# Designing a minibinder for UPF0102 protein EDD75_1061

The binder covers a patch of EDD75_1061, a UPF0102 protein from the Terrabacteria group, where a helix meets a strand and the tail of the chain. All structures and outcomes here come from computed models of the interface, with no affinity measured.

Target sequence: MPDARRRRGAEAEALAAAYLKRKGYQILARNYRCRYGEIDLIAIDQGTLVFVEVRAKSSLHFGTPQESVGYKKQQKLREVARYYLANEWRRGSPCRFDVVAVQFDRESGEMKDLEHIENAF

Starting binder, 90 residues: MDPERILRQQEIYAAFSRFLRAAAREGDAAEARRHLEDFLEVRKRLGFERFFRDLARQGLEAARRVGSRRVERAIDEAYRAGERRLRRRR

Co-folded model of the target and the binder:
Amino acid sequence: MPDARRRRGAEAEALAAAYLKRKGYQILARNYRCRYGEIDLIAIDQGTLVFVEVRAKSSLHFGTPQESVGYKKQQKLREVARYYLANEWRRGSPCRFDVVAVQFDRESGEMKDLEHIENAF
Amino acid sequence: MDPERILRQQEIYAAFSRFLRAAAREGDAAEARRHLEDFLEVRKRLGFERFFRDLARQGLEAARRVGSRRVERAIDEAYRAGERRLRRRR
Repeated sequence: MPDARRRRGAEAEALAAAYLKRKGYQILARNYRCRYGEIDLIAIDQGTLVFVEVRAKSSLHFGTPQESVGYKKQQKLREVARYYLANEWRRGSPCRFDVVAVQFDRESGEMKDLEHIENAF
Repeated sequence: MDPERILRQQEIYAAFSRFLRAAAREGDAAEARRHLEDFLEVRKRLGFERFFRDLARQGLEAARRVGSRRVERAIDEAYRAGERRLRRRR
């Protein structure tokens, strides 16, 4: 029984994946999970592993995108990435963490805006 | 390269990228300086001298591509500051 927040998150993830594909990224995994946590999207961009946190924006904010991903979440994502690099991707590729923020219109529910921040944290 | 080294490189590069983004914003020199200080502290803590030089070169190339002289000066200042700190350790 999904609530509105969970449904909105899934929509944002799908939109982020489509956006990254259009930019030429290859999606390697969606909703990757291990004992340390989960990552929304894992992609490759010209040899660089990209770990993506997807955010659904409900309103405009004036801070940087990395401020929307708290320190504890950042550390958890690094733990999952370390596991992925050691166990799933054994090539020694450089990596980065991106944020994709998707803003939905409050009335129509349609995507209003998408912001992609490379190397967010 | 092992995962720990990859992630240390990532952390340093992310700090530099935050500086680049702040430096590219018009009228935000104070914020750019703050992010520069954060980048220098991260690099000092993690000890990746070789990566600092490579990152600085990448930043200068990106700044030239965009054509922003303000960003170029900020990166050059960061590079010189990093070089002075490395010489003190040597």

At the start, the binder's first helix runs from target R82, L85 and A86, across C95 and F97, to N119 and F121. Each variant changes the best design so far and is compared with it.

## 1. R50Y

R50Y, in a binder loop, is predicted to be tolerated, performing about the same. Neither side chain holds a steady contact with the target, and the starting design stays.

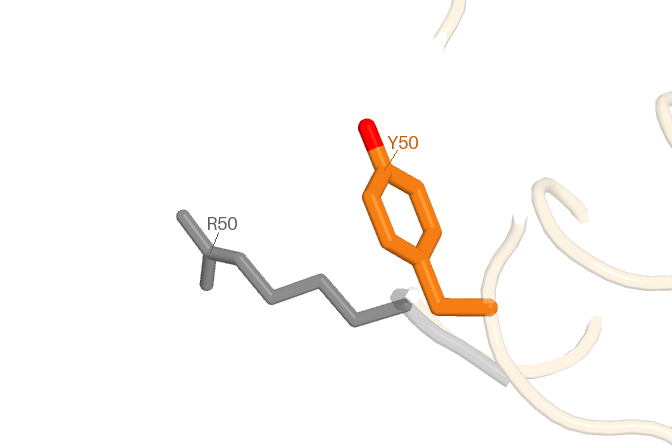
R50Y with the old binder superimposed on the new pose, old side chain gray and new orange; target residues, blue in close-ups, are too distant to appear. These views use one predicted model apiece and draw its polar contacts as dashes; the discussion ignores those that don't recur across predictions.

## 2. I6M/Q10M/R18A

With I6M/Q10M/R18A, all in the first helix, predicted binding is much weaker. I6 had nestled against target L85, G92, P94 and C95, Q10 had hydrogen-bonded to the target F121 backbone, and R18 was peripheral. Methionine lacks isoleucine's branching and glutamine's amide, but the variant cannot be placed reliably, so the cause is uncertain.

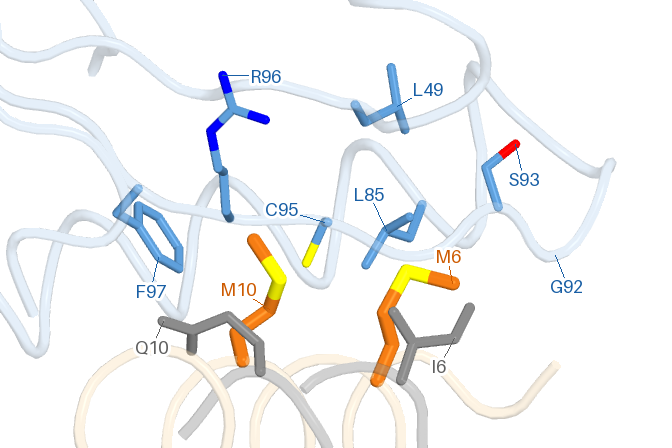
Q10M and I6M, overlaid on the earlier pose, near target L85, C95 and F97.

## 3. F19E

F19E is predicted to be advantageous and is carried forward. Neither residue at this first-helix position steadily touches the target. Elsewhere, binder E11 gains a salt bridge with target R78, and binder R50 a hydrogen bond to the target Q46 backbone. The benefit appears indirect, and the contacts do not reveal how it arises.

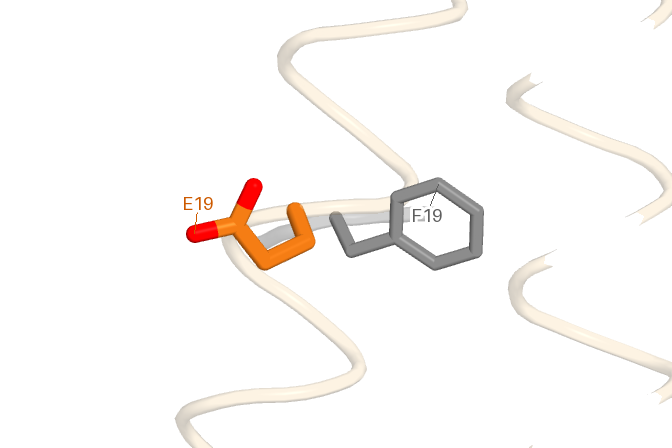
F19E, with no target residue near enough to draw.

## 4. R21M/R53K/R57M

R21M/R53K/R57M is predicted to be severely damaging. R21, in the first helix, gives up its hydrogen bond to the target E118 backbone. In the third helix, R57 loses its salt bridge with E118, and R53 had only grazed target Q46. Methionine can replace neither polar interaction, a plausible cost, though the changes are not separated.

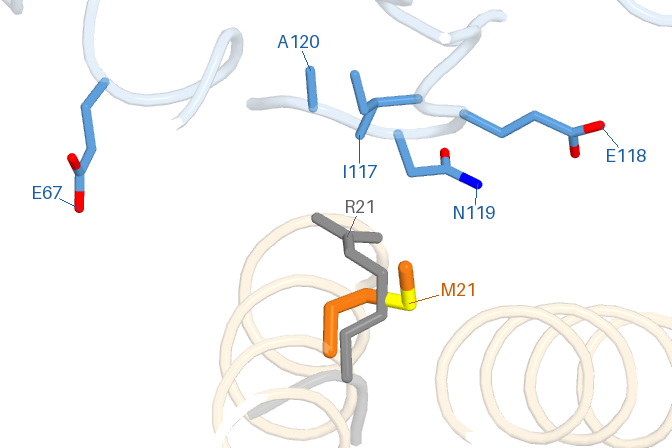
R21M beside target I117, E118 and N119.

## 5. E4Y/S17Y

Predicted binding falls sharply with E4Y/S17Y, both in the first helix. Y4 trades a salt bridge with target R82 for a hydrogen bond and packing, while Y17 still touches target N119. Binder Q58 loses its hydrogen bond to N119. The lost charge or the added bulk could be responsible.

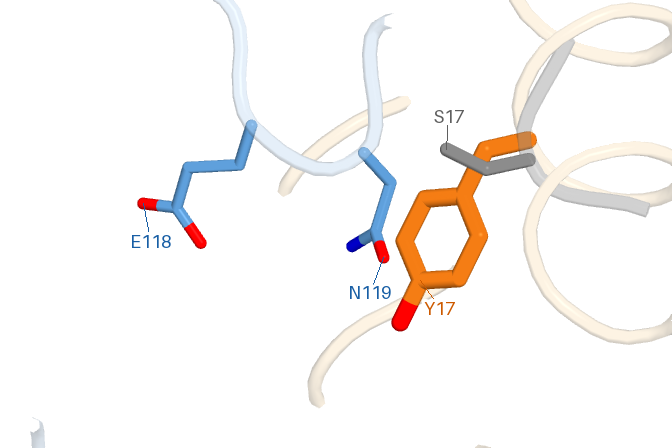
S17Y next to target E118 and N119.

## 6. A14N

A14N is predicted to be damaging. Asparagine rests against target F121 as alanine did, while binder S17 and Q58 lose packing with target N119 and E118, respectively. In this pose the amide finds no hydrogen bond, perhaps leaving nothing to offset the disturbance.

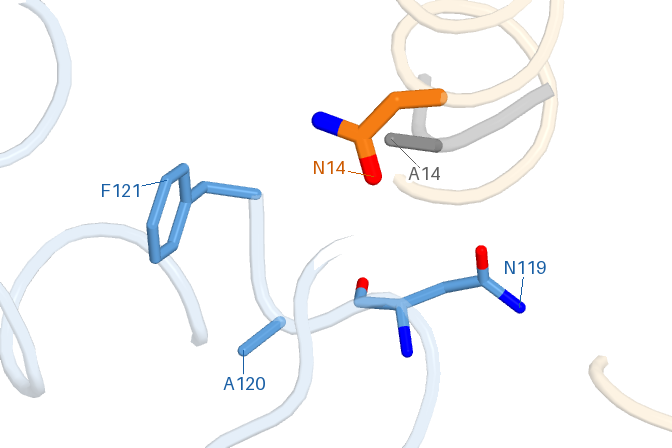
A14N with target N119, A120 and F121.

## 7. F51W

F51W, in the binder loop, gives weaker predicted binding. Both rings lie against target P94, so the contacts do not explain the drop, although tryptophan may be too bulky here.

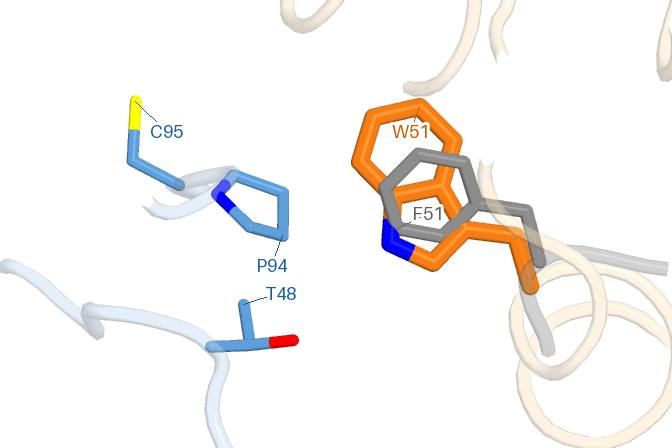
F51W near target T48, P94 and C95.

## 8. Q10W/A14T/R18I

The combination Q10W/A14T/R18I is predicted to be damaging. T14 adds a hydrogen bond to target N119, and I18 reaches target Q66. However, W10 lacks glutamine's hydrogen bonds to target R78 and the F121 backbone. It sits against target P94 and C95, which binder I6 no longer touches, suggesting that the large ring displaces its neighbor.

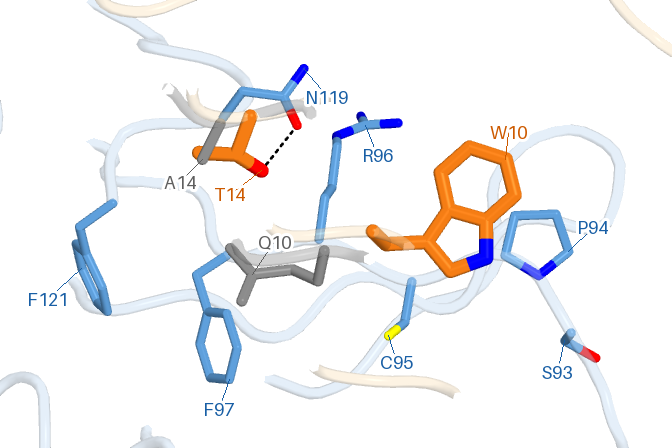
Q10W and A14T among target P94, C95, N119 and F121.

## 9. E4W/R50Q

E4W/R50Q weakens predicted binding. W4 touches target R82 but cannot form a salt bridge. Q50 keeps the hydrogen bond to target T48 and meets P94, yet lets go of target Q46. Either loss could matter.

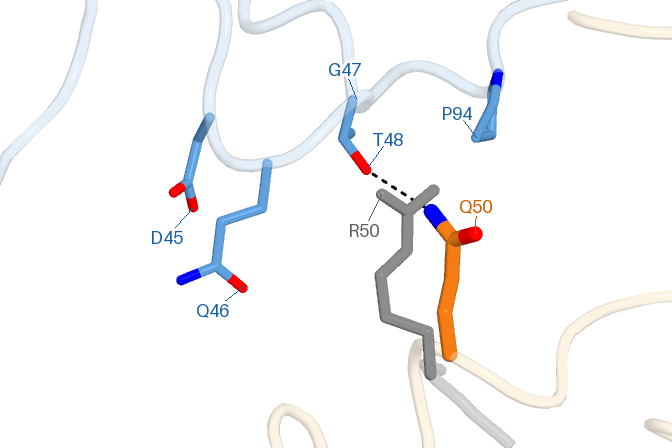
R50Q near target Q46, T48 and P94.

## 10. R57E

On its own, R57E is predicted to be severely damaging. The salt bridge with target E118 disappears, as does binder Q58's packing against that residue. Glutamate puts a negative charge near an acidic partner, so this position appears to favor a positive one.

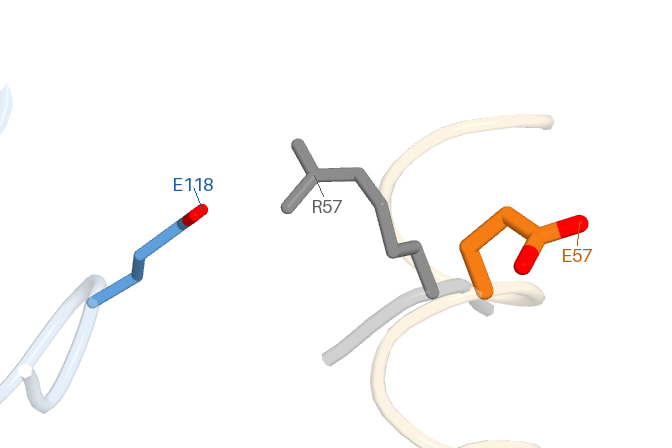
R57E and target E118.

## 11. I6V/L7Q/R53E

For I6V/L7Q/R53E, predicted binding is far weaker, and no reliable placement emerges. Valine shortens I6, while glutamine brings a polar group where L7 lay against target R82, L85 and F97. Eroding this hydrophobic core is a likely explanation, though the charge reversal at the marginal R53 may contribute.

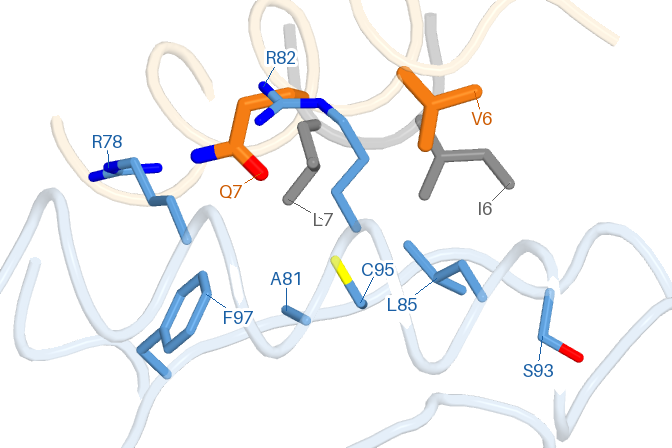
I6V and L7Q, overlaid on the earlier pose, near target R82, L85, C95 and F97.

## 12. P3S

P3S is predicted to be highly damaging. Near the start of the first helix, proline touches target L85 and A86, whereas serine reaches only L85. Binder R50 also loses its hydrogen bonds to target Q46 and T48. Proline's rigid, nonpolar ring may help seat the whole binder.

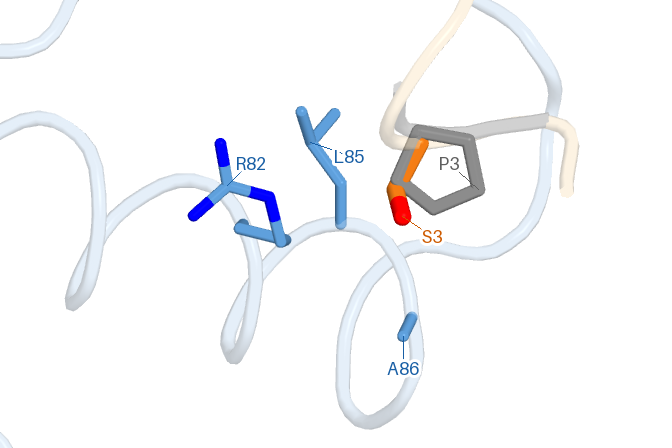
P3S beside target R82, L85 and A86.

## 13. R50A

Predicted binding is weaker with R50A. Alanine cannot reach target Q46 or T48, arginine's hydrogen-bond partners, and binder R65 loses its salt bridge with target E115. In this design, the loop seems to benefit from a side chain that reaches the target.

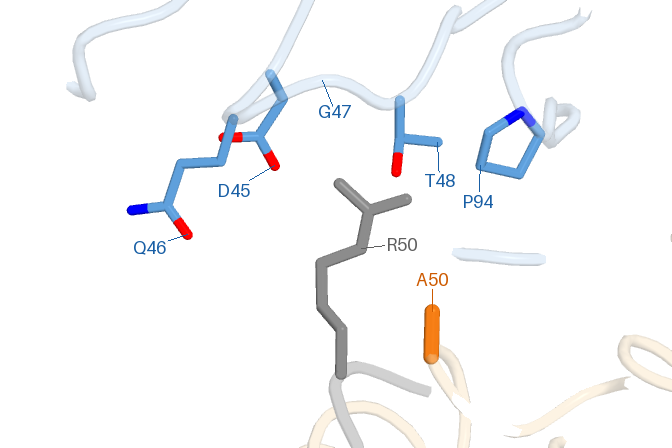
R50A near target Q46, T48 and P94.

## 14. P3D

P3D makes predicted binding much weaker, leaving the binder's position unresolved. Aspartate would put a charge against nonpolar target L85 and A86. Together with the serine result, this suggests a preference for proline's shape or hydrophobicity.

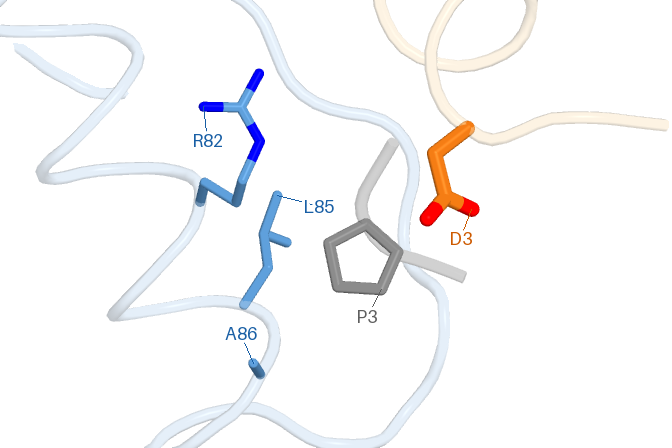
P3D, overlaid on the earlier pose, beside target R82, L85 and A86.

## 15. R21G/R57P/R65Q

R21G/R57P/R65Q is predicted to be very damaging, and yields no dependable model of the complex. These arginines had engaged the target E118 backbone, the E118 side chain and E115, respectively. Glycine and proline also tend to destabilize helices, so both lost contacts and altered folding are possible causes.

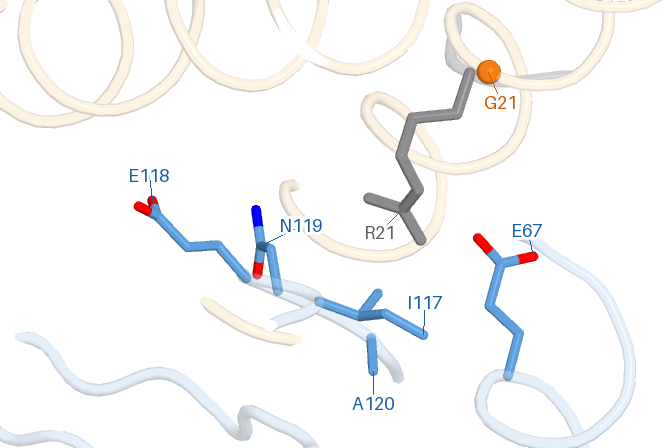
R21G, overlaid on the earlier pose, near target I117, E118 and N119.

## 16. R50Y/F51P/D54Q

R50Y/F51P/D54Q strengthens predicted binding and joins F19E in the best design so far. Y50 leaves target Q46 and T48 to lie against P94 and C95, hydrogen-bonding to the C95 backbone. P51 keeps contact with target P94. In the third helix, where D54 had no steady partner, Q54 hydrogen-bonds to target T48, R96 and the D45 backbone. Binder R57 adds a salt bridge with target D45, though it also approaches the like-charged R96.

Glutamine's longer, neutral side chain plausibly suits this mixed-charge patch. R50Y alone made little difference in the starting design, and the credit here belongs to the set.

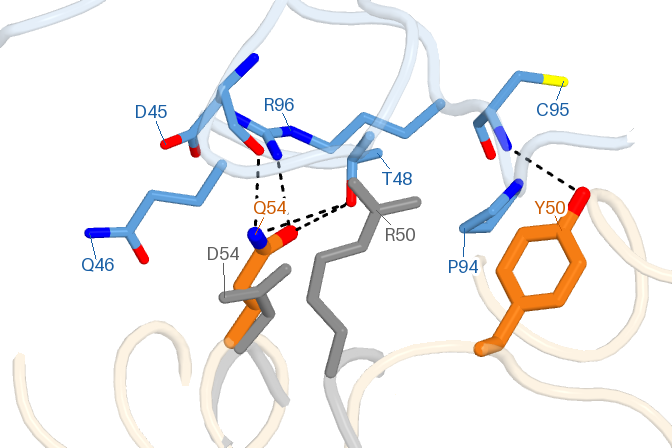
R50Y and D54Q, with the old binder superimposed on the new pose, among target D45, T48, P94, C95 and R96.

## 17. E4D/A14N

E4D/A14N is predicted to be advantageous, and both changes are kept. D4 forms a salt bridge with target R82, which E4 merely touched in the preceding design. N14 still rests against target F121, and now hydrogen-bonds to the N119 side chain and the N119 and F121 backbones.

A14N lowered predicted binding in variant 6, where those bonds were absent. Its value may depend on E4D or the changes from variant 16, or D4 may supply the gain.

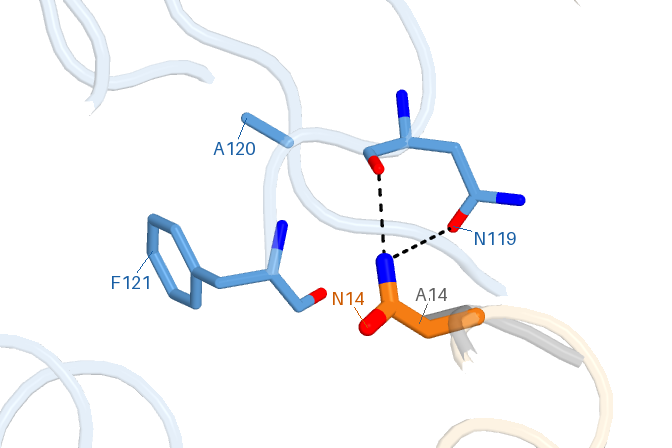
A14N alongside target N119, A120 and F121.

## 18. L7V/R57N

With L7V/R57N, predicted binding is weaker. The shorter V7 touches target R78 and R82 but no longer reaches L85 or F97. N57 loses the salt bridges with target D45 and E118. Reduced hydrophobic contact and lost charge pairing could each account for the decline.

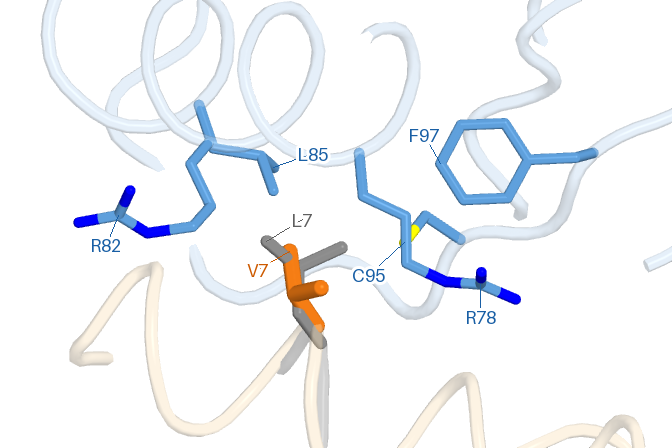
L7V among target R78, R82, L85 and F97.

## 19. L7A/R57M/Q58R

L7A/R57M/Q58R is predicted to be severely damaging, with no trustworthy binding arrangement. Alanine removes most of L7's hydrophobic bulk, and methionine removes R57's charge. Arginine replaces the Q58 amide that had hydrogen-bonded to target E118 and N119. Their separate effects cannot be resolved.

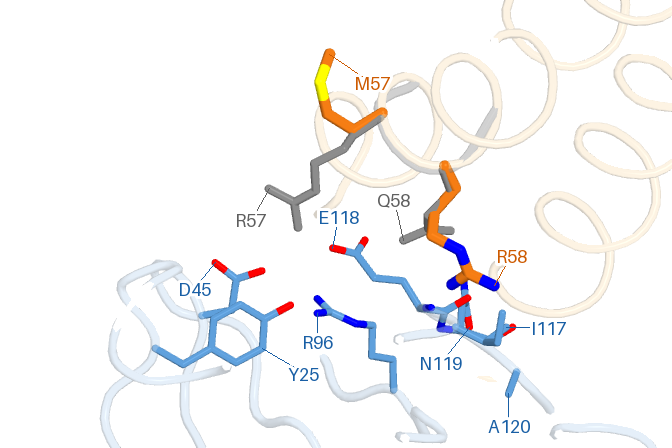
Q58R and R57M, overlaid on the earlier pose, near target D45, R96, E118 and N119.

## What this target wants from a binder

The best design overall is variant 17, carrying E4D/A14N/F19E/R50Y/F51P/D54Q. Its interface is modelled with confidence, and its predicted binding is much stronger than that of the start.

Final sequence: MDPDRILRQQEIYNAFSRELRAAAREGDAAEARRHLEDFLEVRKRLGFEYPFRQLARQGLEAARRVGSRRVERAIDEAYRAGERRLRRRR

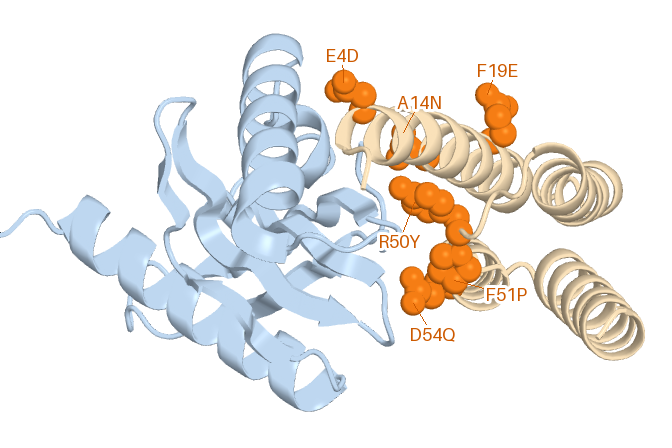
The final complex, with the target pale blue, the binder pale orange and side chains that differ from the start as orange spheres.

The predictions favor nonpolar binder residues P3, I6 and L7 over the target patch around L85, C95 and F97. Beside them, acidic binder residues at 4 and 11 pair with target R82 and R78, while the amides of binder Q10 and N14 hydrogen-bond to the target's tail. N14 is favored only in the later combination.

On the other flank, the models favor binder Y50 and P51 against target P94, together with Q54 bridging target D45, T48 and R96. Binder R57 and R65 supply positive charge for target D45, E118 and E115, and binder Q58 hydrogen-bonds to target E118 and N119.

The clearest changes to avoid are polar replacements for P3, charge reversal at R57, and, less strongly, tryptophan at 51 or alanine at 50. Combined changes also argue against shrinking I6 or L7, removing R57's charge, and placing large aromatics at binder positions 4, 10 or 17.